Nanobody variants against an anti-sigma factor antagonist

A tyrosine on a loop, beside a largely nonpolar helical surface, is the most distinctive residue of this site. The target is an anti-sigma factor antagonist from the Terrabacteria group, and the binder is a nanobody. All structures and binding outcomes here are computed, not measured.

Target sequence: MTEATATMDVRNVSQTASVIDIKGDLTADSEDVLMAAYGKAAGERTRAIVLNFSGLQYMNSGGIGLLVTMLVRATRQGQRLLAFGLSEHYRQIFELTSLDEAVEIHEGEHDALAAGGAA

Starting binder: EVQLVESGGGVVQPGGSLRLSCAASGFTDSILTMMWYRQAAGIERELIASIVIGILIRYVDSVKGRFTISRDNSENTMYLQMNSLRAEDTGLYYCASLVMRDGGLNPPEYYYWGQGTLVTVSS

Backbone model:
């Protein structure tokens, strides 16, 4: 990757569940990309949004701030956030900050989708 | 030099209130989370409240509804308002922060700790 910016592809895997595939760097500069991805993922019937961090290269406090902002918005819309593919480093950050109490962390996509009710 | 300085501890009767302060100075990296821990004699230090990115607030069940964490970003100070205090709230209260280093792909996250402020709830 020549430019350290995030890309986010949205997969609507069912009527109630979507996956956002995050690649690159998640920082405060990623706001437009993340919010656009949220808009594509969050349909009227969406109840679960799964964040795929397998392609994440870097995330700082600004990026975490964007995730928290999205979490607040999703919660207001009755949508659960789930995650998989976090490196051990970022999983530890979620645990130390208790973000894992609000964003359900799973080992893989299948597990996250099953937990989100898309099984 | 990075410093967290707690104040506001003291002796209070059951049912009383105290407001703790944590003044942060010397930070060069972004503070990800600020936290309050408490430690009673002979017990492990426990996280009781946290505020992530100044937005997401969490409490342990034993203090929920009685304690309120807040942050004044203009003064770089975090507060813990403690109401309806009980004898089991007695302990040493620590301010802590988790700092996420910019520019690195891997750790370190840094835990910084204050020296603690003593809260005694007794009749």
């Amino acid at each position: 990757m020549t430019e350290a910016t995030a890309t986010m592809d949205v997969r609507n895997v069912s009527q109630t569940a979507s996956v956002i595939d995050i690649k690159g760097d998640l920082t405060a500069d990623s706001e437009d990309v993340l919010m656009a991805a949220y808009g594509k993922a969050a349909g009227e019937r969406t109840r679960a949004i799964v964040l795929n961090f397998s392609g994440l290269q870097y995330m700082n406090s600004g990026g975490i701030g964007l995730l928290v902002t999205m979490l607040v918005r999703a919660t207001r819309q009755g949508q659960r956030l789930l995650a998989f593919g976090l490196s051990e480093h970022y999983r530890q950050i979620f645990e130390l900050t208790s973000l894992d109490e609000a964003v359900e962390i799973h080992e893989g996509e299948h597990d996250a989708l099953a937990a989100g009710g898309a099984a | 030099e990075v410093q967290l300085v707690e104040s506001g501890g003291g002796v209070v009767q059951p049912g009383g209130s105290l407001r703790l302060s944590c003044a942060a100075s010397g930070f060069t990296d972004s503070i990800l989370t600020m936290m309050w821990y408490r430690q009673a004699a002979g017990i492990e230090r426990e996280l009781i409240a946290s505020i992530v990115i100044g937005i997401l607030i969490r409490y342990v069940d034993s203090v929920k509804g009685r304690f309120t964490i807040s942050r004044d970003n203009s003064e770089n100070t975090m507060y813990l308002q403690m109401n309806s205090l009980r004898a089991e709230d007695t302990g040493l209260y620590y301010c802590a922060s988790l700092v996420m280093r910019d520019g690195g792909l891997n750790p370190p996250e840094y835990y910084y700790w204050g020296q603690g402020t003593l809260v005694t709830v007794s009749s």

That tyrosine is target Y58, which initially takes a hydrogen bond from the backbone of binder G103. On the helices, binder L32 and I53 share target S61 and I64, while binder M100 lies against target N60, I64, Y90 and I93. Each trial is built on and compared with the reference, meaning the best design so far.

Trial 1. The predicted call on I55G with L105R is enhanced binding. In CDR3, L105 only grazes the target, whereas arginine forms a salt bridge with target D25, hydrogen-bonds to the Q57 backbone and lies against Q57 and Y58. A long, positively charged side chain plausibly suits these polar loops. In CDR2, glycine gives up most of the contact between I55 and target V68. Their separate effects are unknown, and both replacements enter the reference.

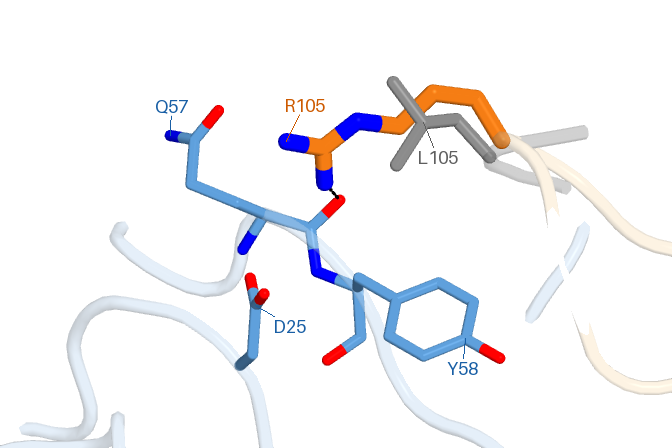
Binder L105R beside target D25, Q57 and Y58, with the old side chain gray, the new one orange and target residues blue. Each close-up shows one of several predicted models, with close polar atoms joined by dashes; a bond that most other predictions lack is treated as absent in the text.

Trial 2. If L56Q and N106T are introduced, binding is predicted to weaken sharply. In the reference, L56 in CDR2 rests on target L71, and N106 in CDR3 on target H89. The variant cannot be placed reliably, so its contacts are unknown. A polar amide may be a poor partner for the nonpolar surface at L71, although the threonine could also contribute. The reference stands.

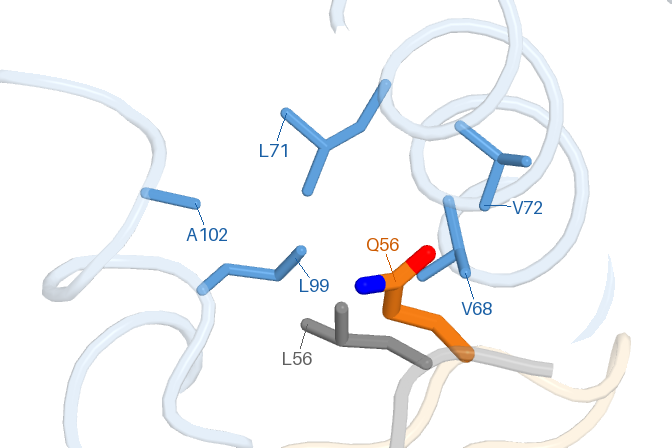
Binder L56Q with target V68, L71, V72, L99 and A102.

Trial 3. For G55Y with R58K, predicted affinity shows a steep decline from the reference. Within CDR2, G55 skims target V68, while R58 hydrogen-bonds to target S98 and forms a salt bridge with E101. No dependable pose emerges for the variant. Lysine keeps the charge but lacks arginine's broad hydrogen-bonding group, and tyrosine may crowd the helix, so either could be responsible. Neither is kept.

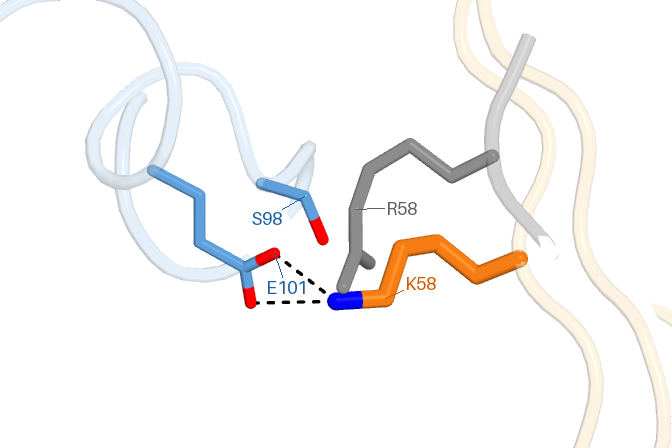
Binder R58K with target S98 and E101.

Trial 4. Edited by S30L and E109T, the binder is expected to hold the target more strongly. In CDR1, leucine loses the hydrogen bond from S30 to target S61 and hardly meets that residue. In CDR3, E109 lies against target I93 and L96, and threonine keeps only I93. Binder P107 also gains contact with target Y90. Removing a charge from a nonpolar surface may help, though the pairing leaves that unproven. Both replacements carry forward.

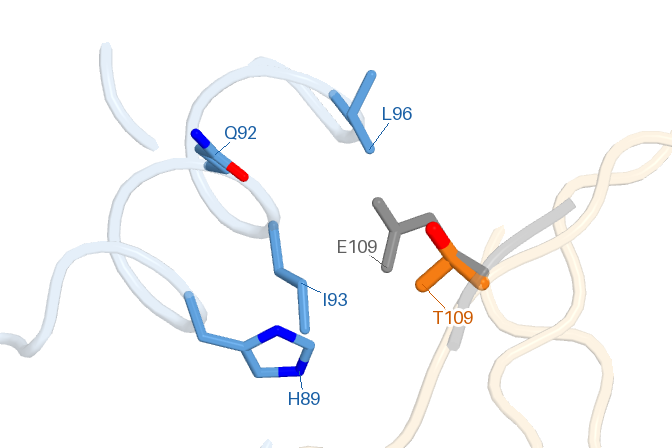
Binder E109T with target H89, Q92, I93 and L96.

Trial 5. The call on L32R with I53L is greatly reduced predicted binding. In the reference, L32 in CDR1 sits among target S61, I64 and T97, and I53 in CDR2 covers target G65. The variant's placement is uncertain. Arginine probably brings too much length and charge to a spot that fits leucine, and the altered branching at binder position 53 may add to the cost. The reference is unchanged.

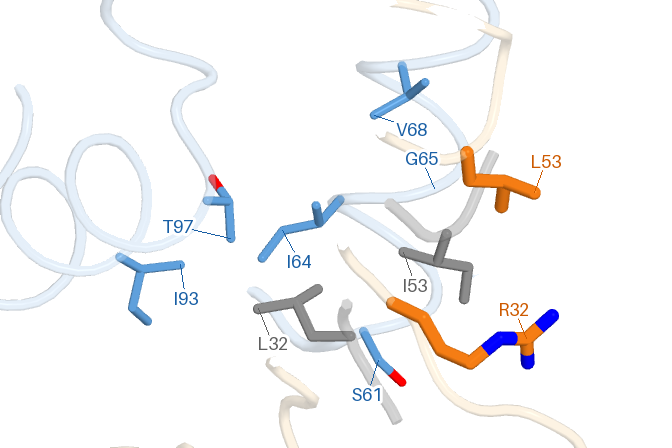
Binder I53L and L32R with target S61, I64, G65, V68, I93 and T97.

Trial 6. Introducing D102W and P107G is predicted to weaken binding severely. In CDR3, D102 only brushes target Y58 and N60, but P107 lies against target Y58 and Y90 and makes a backbone hydrogen bond to H89. The variant yields no trustworthy contacts. Glycine removes a ring that suits aromatic neighbours and probably loosens the loop, while tryptophan adds bulk that may not fit. Both are dropped.

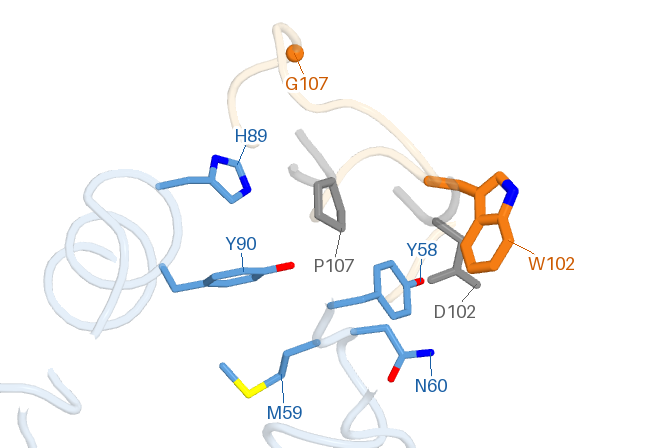
Binder P107G and D102W, laid onto the earlier design's pose, with target Y58, M59, N60, H89 and Y90.

Trial 7. With L32V and L56I, modelled affinity falls far below the reference. Beforehand, binder L32 contacts target S61, I64 and T97, and binder L56 now rests on target L99. Afterwards, there is no reliable bound arrangement to inspect. Both new residues are nonpolar but branch closer to the backbone than leucine, suggesting that shape and reach matter at one or both positions. The reference keeps its leucines.

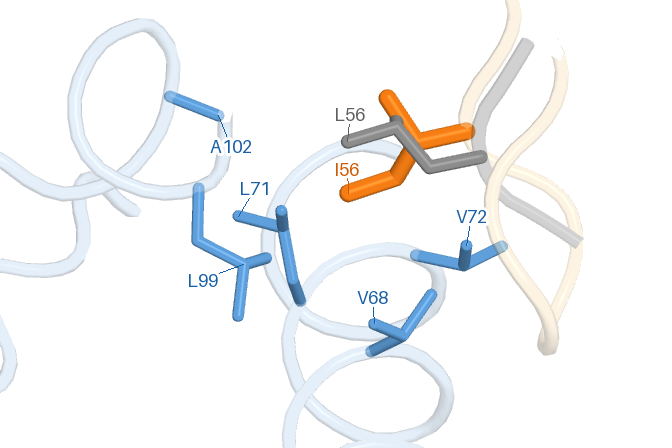
Binder L56I with target V68, L71, V72, L99 and A102.

Trial 8. If the binder takes L56V and P107Q, it is expected to bind far less strongly. Valine meets target V68 instead of L99. Glutamine stays against target Y58 and Y90 and hydrogen-bonds to H89, Y90 and the M59 backbone. Binder D102 also gains hydrogen bonds to target S61, but binder M100 and N106 lose target I64 and H89, respectively. The new polar contacts apparently do not repay the lost packing or proline's rigidity. Neither replacement is retained.

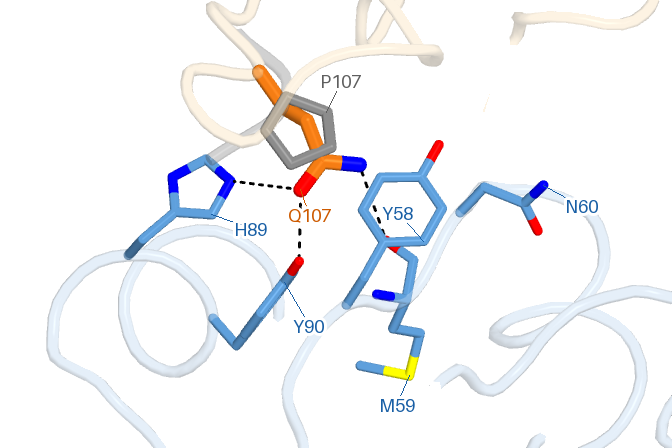
Binder P107Q with target Y58, M59, N60, H89 and Y90.

Trial 9. For L30G with L56W, the predicted call is enhanced binding. Where L56 rests on target L99, tryptophan spreads across target L71, S98, L99 and A102, and its broad ring seems well matched to this mostly nonpolar patch. Binder position 30 remains marginal to target S61, but the backbone of neighbouring D29 gains a hydrogen bond to that serine, perhaps helped by glycine's flexibility. Binder M100 loses target I64 and I93. The gain belongs to the pair, and both join the reference.

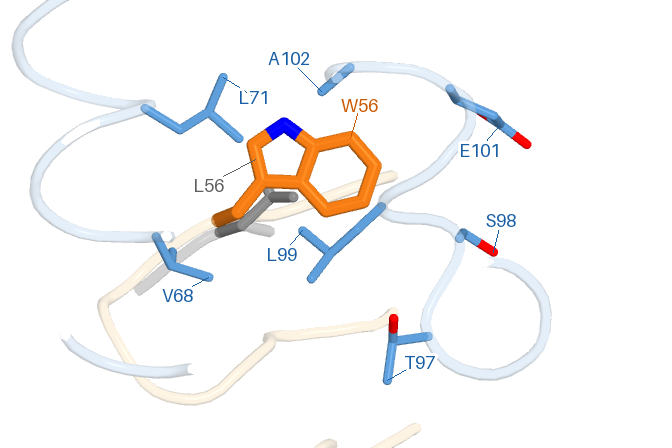
Binder L56W with target V68, L71, T97, S98, L99, E101 and A102.

Trial 10. If P107L and T109Y are introduced, predicted binding weakens greatly. Leucine keeps target Y58 and the backbone hydrogen bond to H89 but trades Y90 for N60. Tyrosine covers target H89, I93 and L96 and hydrogen-bonds to Q92. Although binder M100 regains target I93, binder L98 leaves target L96, binder N106 leaves H89, and the R105 backbone loses its hydrogen bond to target Y90. These scattered losses suggest that CDR3 sits less well as a whole. The reference stands.

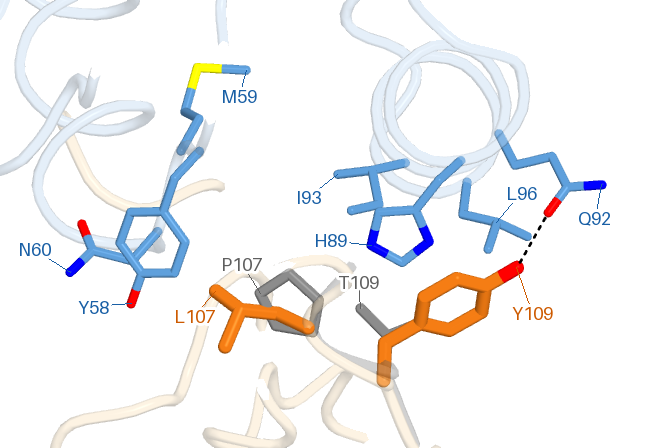
Binder P107L and T109Y with target Y58, N60, H89, Q92, I93 and L96.

Trial 11. Computed affinity for M100L with R105N declines from the reference. In CDR3, leucine keeps methionine's contact with target N60 and adds I93. Asparagine, however, only grazes target Q57 and Y90, giving up arginine's hydrogen bonds and its salt bridge to D25. Binder D29 also loses its bond to target S61. The shorter, neutral residue at 105 is the likelier cause, though it is not tested alone. Neither is adopted.

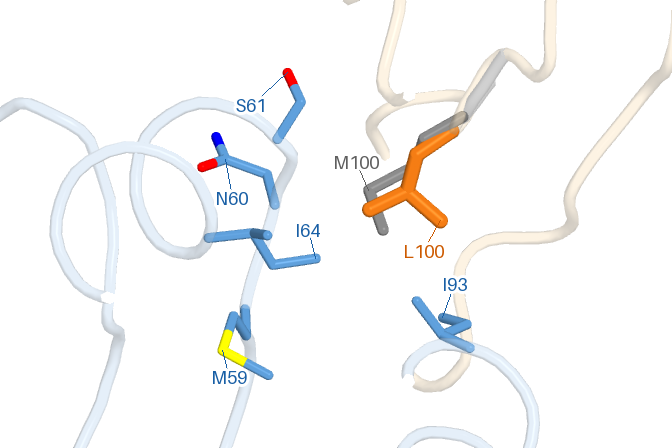
Binder M100L with target M59, N60, S61, I64 and I93.

Trial 12. Carrying I53Y and G55E, the binder is predicted to bind less strongly. Tyrosine contacts target S61 and G65, as isoleucine does. Whereas G55 just brushes target V68, glutamate lies against target T69 and hydrogen-bonds to it, and binder M100 gains target S61 and I64. The contacts do not explain the decline; stripping water from the new polar groups is one possible cost. The reference is unchanged.

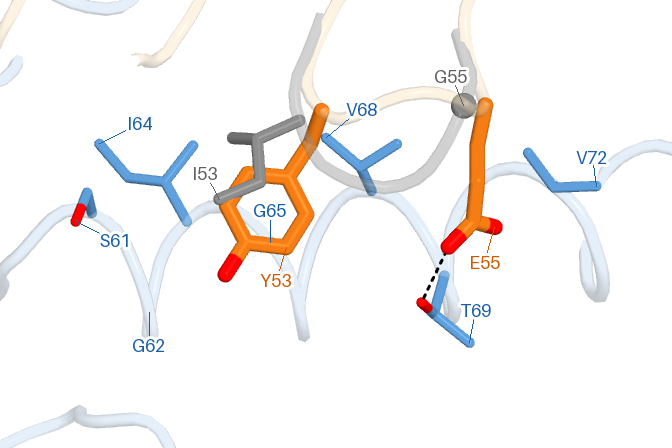
Binder I53Y and G55E with target S61, I64, G65, V68, T69 and V72.

Trial 13. The prediction for R105Y with N106S is reduced binding. Serine preserves asparagine's contact with target H89, and binder M100 picks up target I93. Tyrosine only skims target Q57, Y58 and Y90, without arginine's hydrogen bonds or its bridge to D25. Together with trial 11, this suggests that binder position 105 needs charge and reach, for which aromatic bulk is no substitute. Both replacements are set aside.

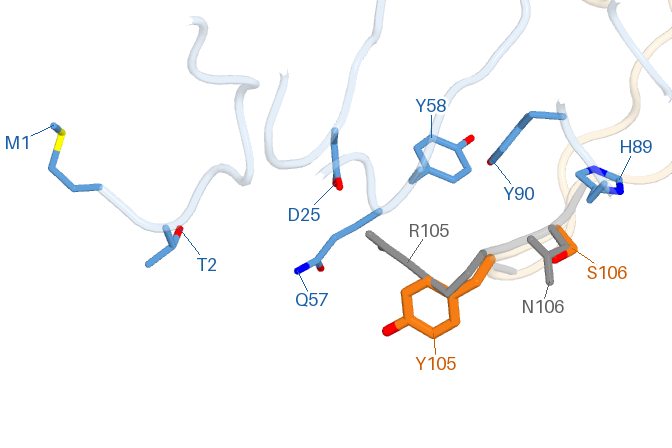
Binder R105Y and N106S with target D25, Q57, Y58, H89 and Y90.

Trial 14. With L98G and N106H introduced, binding is expected to weaken. In CDR3, glycine removes the contact between binder L98 and target L96, while histidine stays on target H89. Binder V52 gains target T97 and binder M100 gains S61 and I93, but binder D29 loses its bond to S61 and binder P107 loses Y90. Uncovering a nonpolar target residue may be costly, as may a larger neighbour for the proline. Neither replacement carries forward.

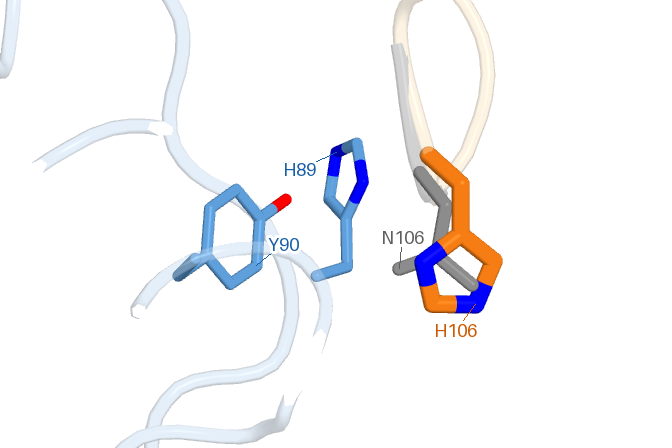
Binder N106H with target H89 and Y90.

Trial 15. Predicted affinity for L32F with G54F drops far below the reference. Binder L32 fits against target S61, I64 and T97, and G54 in CDR2 passes lightly over target G65, V68, T69 and V72. The variant cannot be positioned with confidence. An aromatic ring at either position may be too large for so close an approach to the helix. The reference stays as it is.

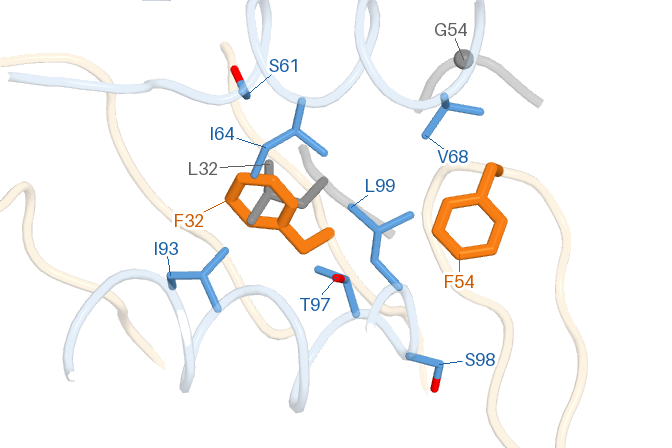
Binder L32F and G54F with target S61, I64, V68, I93, T97, S98 and L99.

The best design overall comes from trial 9 and is predicted to bind far better than the start. It differs from the start by S30G, I55G, L56W, L105R and E109T, and its interface is modelled with confidence.

Final binder: EVQLVESGGGVVQPGGSLRLSCAASGFTDGILTMMWYRQAAGIERELIASIVIGGWIRYVDSVKGRFTISRDNSENTMYLQMNSLRAEDTGLYYCASLVMRDGGRNPPTYYYWGQGTLVTVSS

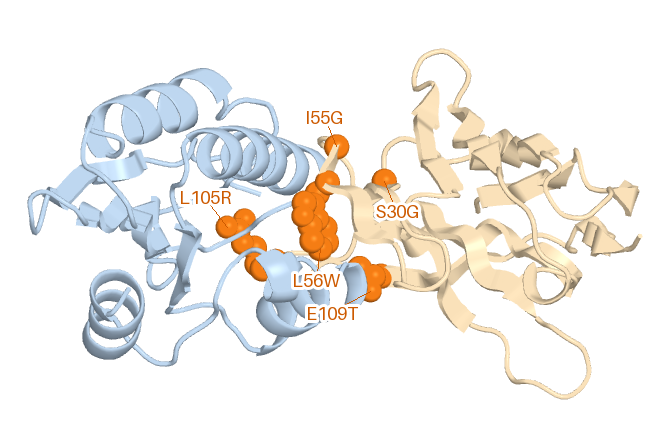
The whole final complex, with the target pale blue, the binder pale orange and side chains that differ from the start as orange spheres.

Because every trial pairs two replacements, the preferences at single positions are inferences. At the target's loops, the predictions favor arginine at binder position 105, reaching target D25, Q57 and Y58, and proline at 107, against target Y58 and Y90. On the patch around target L71, L99 and A102, they favor a broad aromatic side chain, tryptophan, at binder position 56, with binder R58 nearby to pair with target E101.

Across the helices, the favored side chains are mid-sized and nonpolar: binder L32 on target I64 and T97, binder I53 over target G65, and binder L98 on target L96. A small, neutral threonine at binder position 109 suits target I93, and glycines at binder positions 54 and 55 appear to leave room for the helix. The predictions argue against bulk at those glycines, a changed size or charge at 32, polar or beta-branched residues at 56, and loss of the arginine at 105 or the proline at 107. Added hydrogen bonds alone are a poor guide, since several variants gain them and are still predicted to bind less well.